The target is a KTSC domain-containing protein from Sphingobacteriales.

Target sequence: MPSAVIKSYRYDGDTQIFEVVYHSGKVYHYLNVPESEYRLFKATMVKGIWFNRHIKNKYAFKEVTPGLNQTDLFTT

Starting antibody Fv, numbered sequentially along each chain: VH: QVQLVQSGAEVKKPGASVKVSCKASGYTFTDLSANWMRQAPGQGLEWMGWISDLLDETTYADKFQGRVTFTLDTSISTAYMELSRLRSDDTAVYYCARREPDTGTGALAYWGQGTLVTVSS VL: DVVMTQSPLSLPVTLGQPASISCRSSQSLLNIYGITFLHWYLQKPGQSPQLLIYLVSNRASGVPDRFSGSGSGTDFTLKISRVEAEDVGVYYCMQRLGPTRTFGQGTKLEIK

Predicted starting complex, target first:
């Protein structure tokens, strides 16, 4: 598999934050991702390639450290 | 203008279920989503949870987990909230609300008129 | 869950005078992105709530500039520089630090 390293993903339309979990265990939140962009990602059959082309290098992001903070948008 | 129009008031007996509708009109939404709140008589607002078409995901507040179900019918721009096994303390006005699309704030800019659900023996 | 505590719960004010409403959270609302999802709503008598202030300090469309919001971390304030009769109602703060939202208990503003 080309390094389409995405294990899972979530998107929050209220905040426009796109969460990506990589097989490495690293978690990133991409910021200000329009819902139109996410809709195209959701529809593609080549998610890793599409993500690398349209999201990864276009939007600001922060790494989320699992287990240190349970108060992010997707976990309590 | 954007409007959220909810279904009419309901009177239910304990143990029954209620389904409240919330129809959006006035523009085409790019993401049909709904937050649900309730307000018991003389009490404050309580968030029950939300649903998003775009994410195909649903979040319920812990208090309502297992008793509430949110659904959407995107073909008629309508959101639904169904609360089961009703108790007298479920008597409240139920509100739907939604965000301004693509603002990235999560602030609830549009509110329905509310639906009174009365649960009594 | 994050608990939101408002004070005062009842706020009688004289027309034309300033008013100030406090909202305090049980933990910091500054998220890992440097954004504070804290909003204010007004519910006028007999009406649905309406958005007043979003993201701490931004007025929603159509909200008069006599309304202002401020704060950071755990402490937030809504101010009305000169109270008018139409400002009567219950004011709620609401937070979203994680996937859930919580409201404060409400502050009832009345003209005395």
């Amino acid at each position: 598999m080309p390094s389409a390293v995405i294990k899972s993903y979530r998107y929050d339309g209220d905040t426009q934050i796109f969460e990506v979990v990589y097989h490495s265990g690293k978690v990133y939140h991409y910021l200000n991702v329009p819902e139109s962009e996410y809709r195209l990602f959701k529809a593609t059959m080549v998610k890793g390639i599409w993500f690398n082309r349209h999201i990864k290098n276009k939007y600001a992001f922060k790494e989320v450290t699992p287990g240190l903070n349970q108060t992010d948008l997707f976990t309590t | 203008q954007v409007q959220l129009v909810q279904s009419g008031a309901e009177v239910k007996k304990p143990g029954a279920s209620v389904k409240v509708s919330c129809k959006a009109s006035g523009y085409t939404f790019t993401d049909l989503s709904a937050n649900w709140m309730r307000q018991a008589p003389g009490q404050g607002l309580e968030w029950m949870g939300w649903i998003s078409d775009l994410l195909d995901e649903t979040t319920y507040a812990d208090k309502f987990q297992g008793r509430v179900t949110f659904t959407l019918d995107t073909s008629i721009s309508t959101a639904y909230m169904e609360l089961s096994r009703l108790r007298s303390d479920d008597t409240a006005v139920y509100y739907c609300a939604r965000r301004e699309p693509d603002t990235g704030t999560g602030a609830l800019a549009y509110w329905g008129q509310g639906t009174l659900v009365t649960v009594s023996s | 869950d994050v608990v939101m505590t408002q004070s005062p719960l009842s706020l009688p004010v004289t027309l034309g005078q300033p008013a100030s409403i406090s909202c305090r959270s049980s933990q910091s609302l500054l998220n890992i992105y440097g954004i504070t999802f804290l909003h204010w709503y007004l519910q006028k008598p007999g009406q649905s709530p309406q958005l007043l202030i979003y993201l701490v300090s931004n007025r929603a469309s159509g909200v008069p500039d006599r309304f202002s919001g401020s704060g950071s971390g755990t402490d937030f304030t809504l101010k009305i520089s000169r109270v008018e009769a139409e400002d009567v109602g219950v004011y709620y703060c609401m937070q979203r630090l994680g996937p859930t939202r919580t409201f404060g208990q409400g502050t009832k503003l009345e003209i005395k």

All structures and binding changes described here are computed predictions, unconfirmed by measurement.

## Step 1: heavy 55, light 99

In the mutant carrying heavy L55Q and light P99A, predicted binding is greatly enhanced, and it becomes the running best. Heavy Leu55 lies against target Tyr11, Asp12 and Tyr38; glutamine gives up Tyr38 but hydrogen bonds to the backbone of Tyr11 and Gly13. Light Pro99 rests on the target's C-terminal tail, whereas alanine forms backbone hydrogen bonds with Leu73 and Thr75 there, plausibly helped by the amide hydrogen that proline lacks. Either mutation could account for the gain.

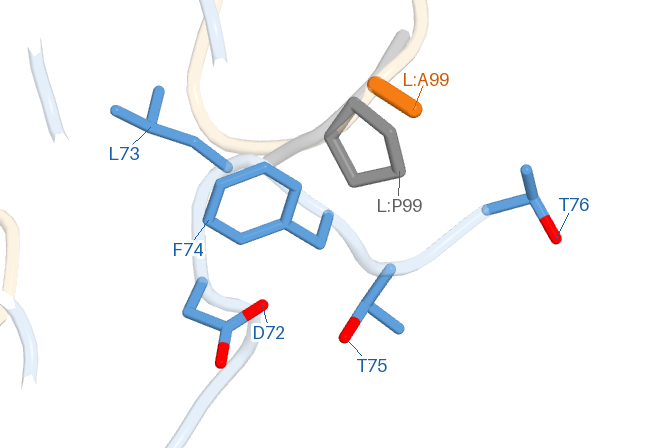
Light P99A, with the old side chain gray, the new one orange and target Asp72 through Thr76 blue. Here and below, any dashes link polar atoms that lie close in one sampled model; some don't hold up in repeat predictions, and the text doesn't count them.

## Step 2: heavy 55 and 103

Relative to the running best, heavy Q55L with T103S makes a poorer predicted binder. Leucine returns to target Tyr38 but cannot hydrogen bond to the backbone around Tyr11, while heavy residue 103 only grazes target Gln16 before and after. I suspect a purely hydrophobic side chain suits that exposed backbone poorly, although this pair does not isolate the cause.

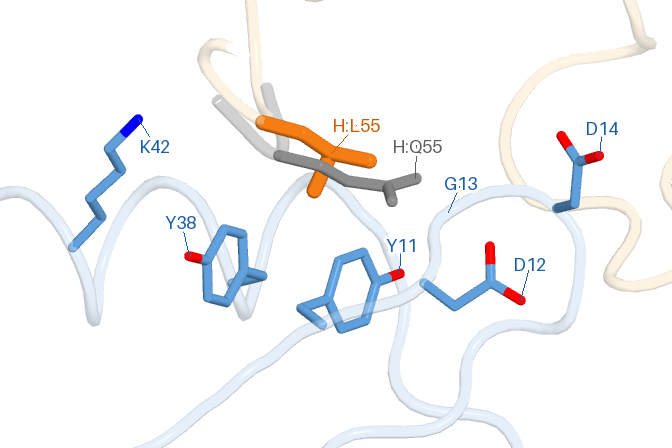
Heavy Q55L beside target Tyr11, Asp12, Gly13 and Tyr38.

## Step 3: heavy 55, 99 and 102

Once heavy Q55L, R99P and D102N are made, the antibody is expected to grip far more loosely than the running best. Heavy Arg99 had formed salt bridges with target Asp14 and Glu35, and heavy Asp102 and Gln55 had both supplied hydrogen bonds. The mutant cannot be placed reliably on the target, so there are no new contacts to interpret.

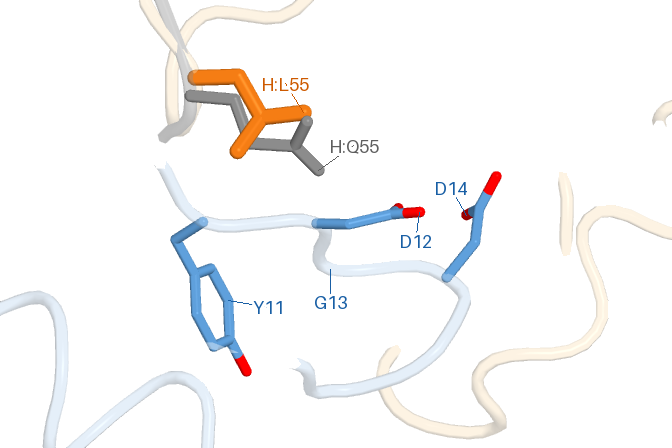
Heavy Q55L with target Tyr11 through Asp14.

## Step 4: heavy 102 and 104

With heavy D102Y and G104N, modelled binding is greatly diminished. The tyrosine only brushes target Gln16 and Glu35, to which aspartate had hydrogen bonded. The asparagine reaches further than glycine, meeting target Thr15 and Gln16 and bonding to Asn32, but heavy Trp50 loses target Asp14. Perhaps the added bulk, or the loss of glycine's flexibility, changes how CDR-H3 sits.

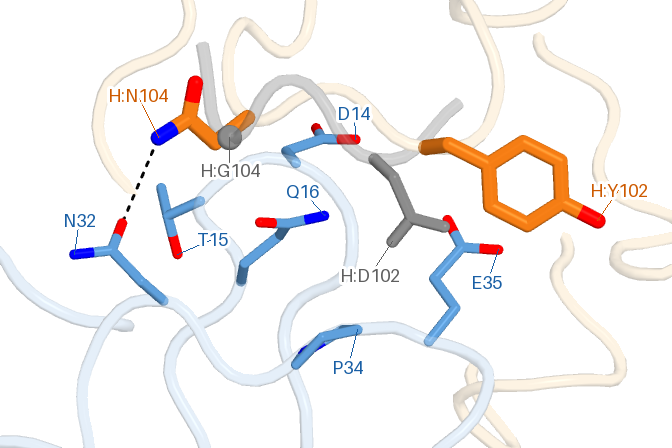
Heavy D102Y and G104N near target Thr15, Gln16, Asn32 and Glu35.

## Step 5: heavy 55 and 103

Heavy Q55T with T103S makes a predicted binder roughly equivalent to the running best, which stays in place. Threonine sits against target Tyr11 without glutamine's hydrogen bonds, and serine again skims target Gln16. This design differs from that of step 2 only at heavy 55, so threonine outperforms leucine there. Polarity or fit may therefore matter more than those particular bonds.

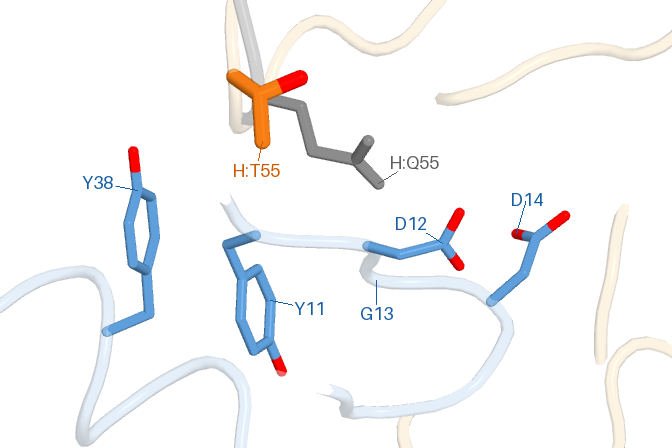
Heavy Q55T beside target Tyr11, Asp12, Gly13 and Tyr38.

## Step 6: heavy 99, 102 and 106

Once heavy R99P, D102N and G106A are made, the antibody is predicted to grip more tightly, and all three join the running best. Proline trades arginine's salt bridges for simple packing against target Asp14. Alanine keeps glycine's backbone bond to Asp14 and adds packing. Asparagine gives up aspartate's hydrogen bonds but removes a negative charge beside target Glu35, which may ease repulsion.

R99P and D102N also appear in step 3, so their fate evidently depends on having heavy Gln55, Ala106 or both.

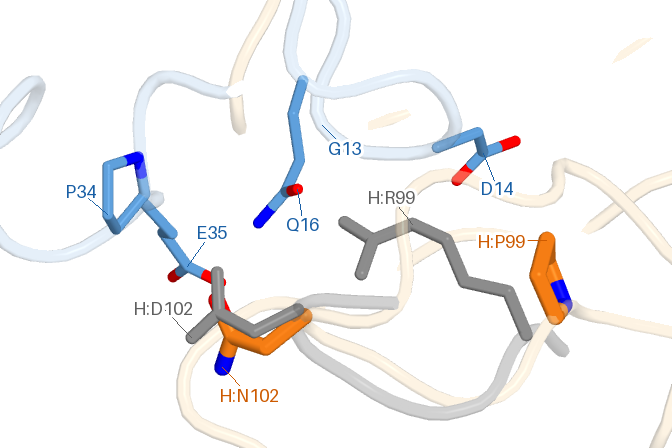
Heavy D102N and R99P near target Gly13, Asp14, Gln16 and Glu35.

## Step 7: heavy 30, light 97

In the mutant with heavy T30I and light L97F, computed binding is diminished. Isoleucine keeps the backbone bond to target Arg39 and leans against it, but lacks the hydroxyl that bonded to target Glu35. Phenylalanine covers target Thr71 as leucine did. Heavy Gln55 also loses its bond to target Tyr11, so lost polar contacts are a plausible cause.

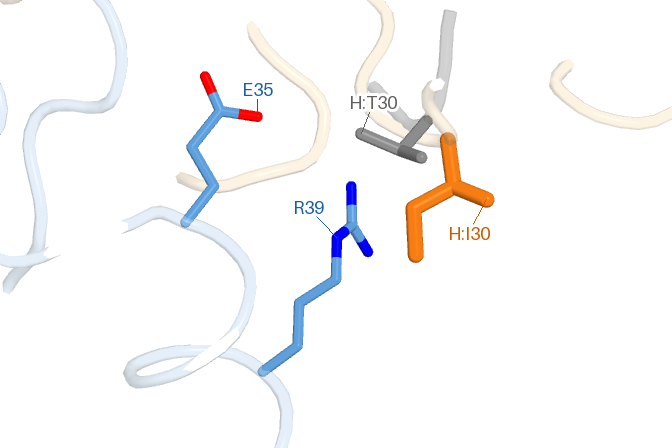
Heavy T30I beside target Glu35 and Arg39.

## Step 8: heavy 53, light 98

Relative to the running best, heavy D53Q with light G98H gives a poorer binder in the model. Heavy Asp53 hardly reaches target Arg39, and glutamine finds no lasting partner. Where glycine only skimmed the target's tail, histidine rests on Thr71 and Thr75 and bonds to the Asp72 backbone. These richer contacts do not explain the decline.

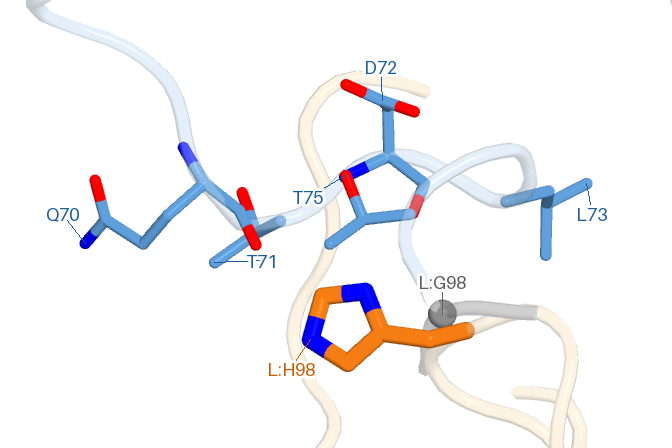
Light G98H among target Thr71, Asp72, Leu73 and Thr75.

## Step 9: heavy 54 and 102, light 32

With heavy L54H and N102L and light I32E in place, the expected grip is far looser, and no dependable bound arrangement emerges. In the running best, heavy Leu54 nestles against target Tyr11, Glu35 and Tyr38, heavy Asn102 makes only glancing contact, and light Ile32 meets target Lys62 and Gln70. Making two hydrophobic contact residues polar could be costly, but the three mutations cannot be separated.

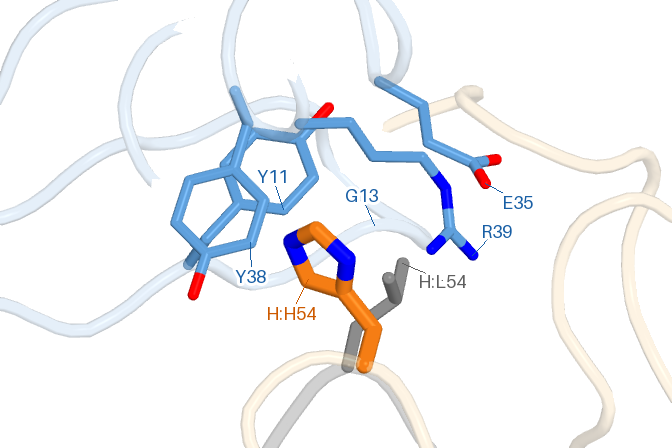
Heavy L54H, laid onto the earlier design's pose, near target Tyr11, Glu35 and Tyr38.

## Step 10: heavy 104, light 96

For the heavy G104K and light R96Y mutant, predicted binding is sharply diminished. Light Arg96 forms a salt bridge with target Asp12 and bonds to the Leu73 backbone. Tyrosine still touches both and hydrogen bonds to Asp12, but has no charge to pair. Lysine gains contacts with target Thr15, Gln16 and Asn32, much as asparagine does in step 4. Losing the salt bridge, the glycine or both may be responsible.

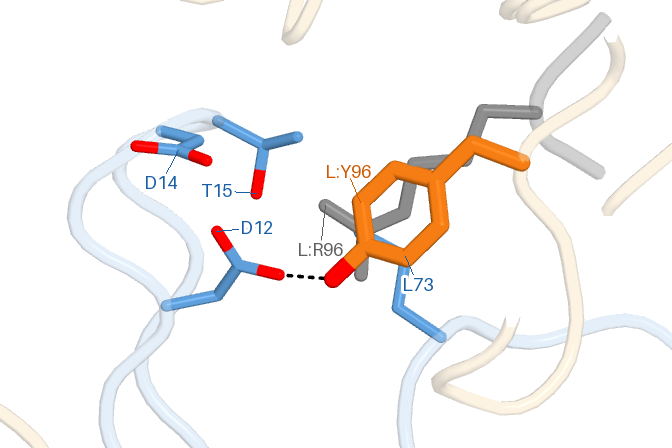
Light R96Y with target Asp12, Asp14, Thr15 and Leu73.

## Step 11: heavy 106, light 32 and 37

Against the running best, heavy A106N with light I32L and F37L makes a far poorer predicted binder. Heavy Ala106 had sat close against target Asp14, light Ile32 against target Gln70, and light Phe37 across target Thr15 and Leu73. Asparagine might crowd Asp14, but the mutant's placement is too uncertain to tell.

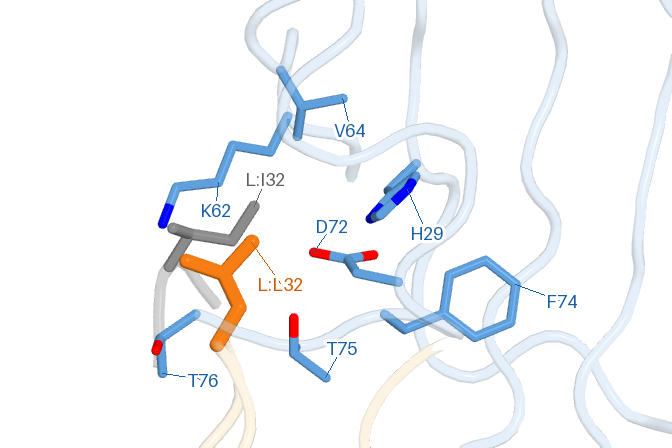
Light I32L with target His29, Lys62, Val64 and Asp72.

## Step 12: heavy 33 and 105

Once heavy S33H and T105K are made, the modelled grip is much looser. Histidine gains a hydrogen bond to target Asp14, which serine scarcely reached, but lysine loses threonine's backbone bond to the same residue. Light Arg96 and Ala99 also lose their bonds to target Leu73. It seems new side-chain contacts to Asp14 do not compensate for disturbed backbone pairing.

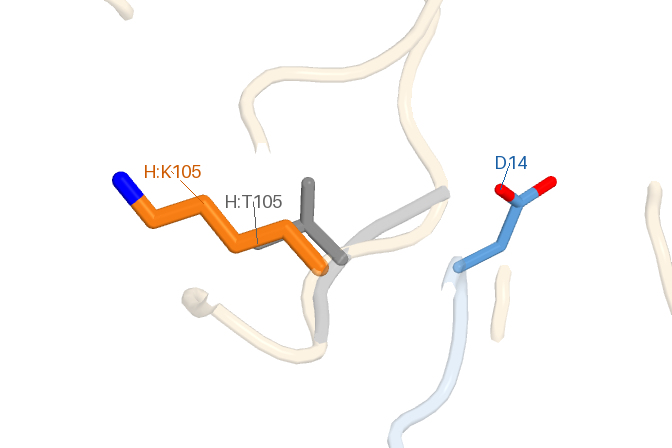
Heavy T105K beside target Asp14.

## Step 13: heavy 31, 55 and 105

In the heavy D31N, Q55W and T105N mutant, computed binding is greatly diminished. Heavy Asn31 removes a like charge near target Glu35. Tryptophan spreads over target Arg10, Tyr11, Asp12 and Phe74, giving up glutamine's hydrogen bond. As in step 12, the backbone bonds from heavy 105 to target Asp14 and from light Ala99 to target Leu73 disappear. That repetition suggests heavy Thr105 helps seat the interface, though neither step isolates it.

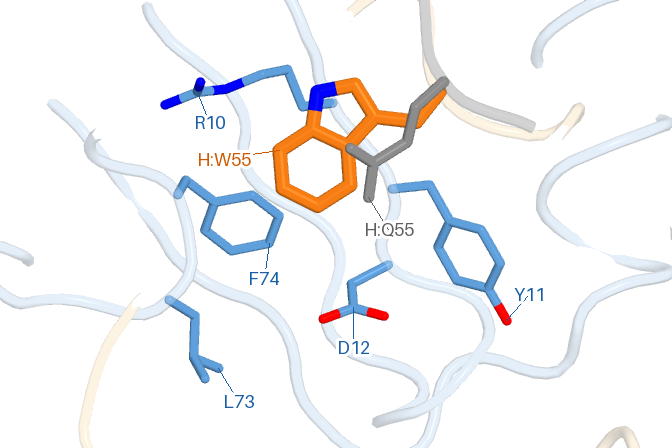
Heavy Q55W among target Arg10, Tyr11, Asp12 and Phe74.

## Step 14: heavy 33 and 99, light 97

Relative to the running best, heavy S33N and P99L with light L97I make a much poorer predicted binder. Heavy residue 33 loses its faint touch on target Asp14, leucine meets Asp14 as proline did, and isoleucine stays on target Thr71. The contacts change too little to explain so large a drop.

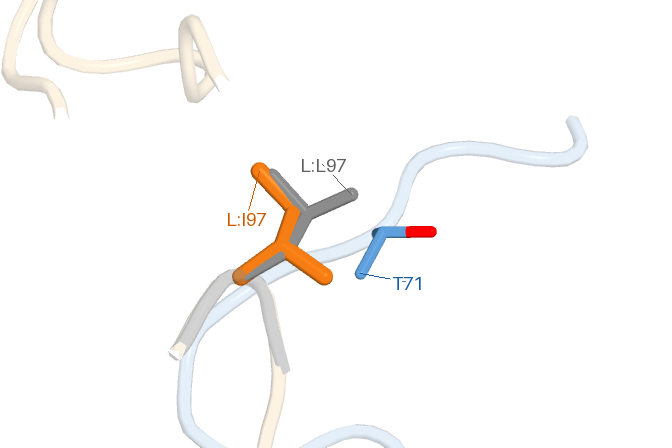
Light L97I beside target Thr71.

## Step 15: heavy 103, light 37

After heavy T103K and light F37L, the antibody is expected to hold the target more loosely. Lysine, like threonine, only grazes target Gln16. Leucine keeps target Thr15 but no longer reaches Leu73, and heavy Leu54 and Gln55 each lose an interaction with target Tyr11. The phenylalanine ring may be better sized to span Thr15 and the tail.

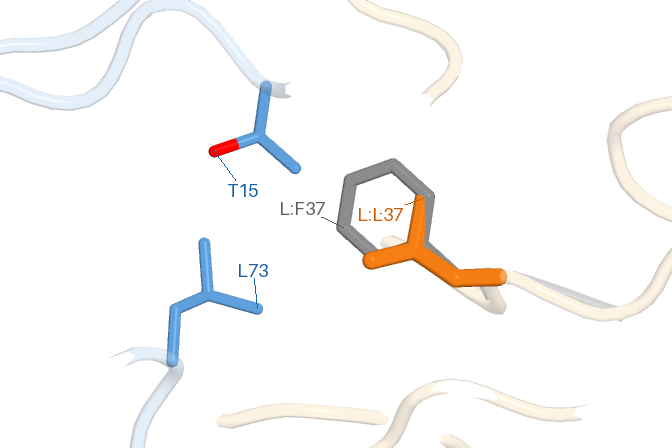
Light F37L with target Thr15 and Leu73.

## Step 16: heavy 50, light 33

With heavy W50N and light Y33L, predicted binding is diminished. Asparagine hardly reaches target Asp14, against which tryptophan had lain. Leucine keeps tyrosine's packing with target Ile17, His29 and Leu31 and adds Lys62, but loses Leu73 and the hydrogen bond to His29. Either aromatic ring could be what is missed.

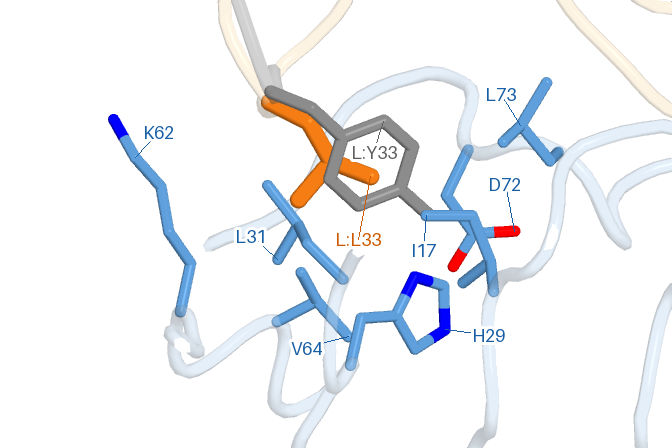
Light Y33L among target Ile17, His29, Leu31, Lys62 and Leu73.

## The final design

The best design overall comes from step 6 and carries heavy L55Q, R99P, D102N and G106A with light P99A. It is predicted to bind far better than the starting antibody, with moderate confidence in the modelled interface.

Final sequence: VH: QVQLVQSGAEVKKPGASVKVSCKASGYTFTDLSANWMRQAPGQGLEWMGWISDLQDETTYADKFQGRVTFTLDTSISTAYMELSRLRSDDTAVYYCARPEPNTGTAALAYWGQGTLVTVSS VL: DVVMTQSPLSLPVTLGQPASISCRSSQSLLNIYGITFLHWYLQKPGQSPQLLIYLVSNRASGVPDRFSGSGSGTDFTLKISRVEAEDVGVYYCMQRLGATRTFGQGTKLEIK

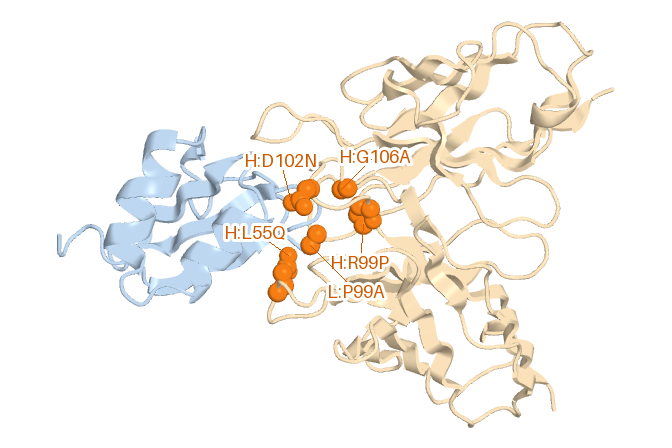
The final complex, with the target pale blue, the antibody pale orange and side chains that differ from the start as orange spheres.

## What this target wants

Around target Asp14, the predictions favor backbone pairing from compact residues, heavy Thr105 and Ala106, with packing from heavy Pro99 and Trp50 and a salt bridge from light Arg101. Along the target's tail, they favor a small residue with a free backbone amide at light 99. They also favor side chains that link target Leu73 to the rest of the protein: positive light Arg96 reaching Asp12, and aromatic light Tyr33 and Phe37 reaching His29 and Thr15 respectively.

Near target Tyr11, the preference is for leucine at heavy 54 and a modest polar residue, glutamine or threonine, at heavy 55. Beside target Glu35, the best design offers a hydroxyl at heavy 30 and a neutral amide at heavy 102.

The predictions argue against enlarging heavy 104 to 106, putting leucine or tryptophan at heavy 55, and trimming the interface aromatics. Most of these preferences are inferred from combined mutations, and added contacts alone are a poor guide to predicted binding.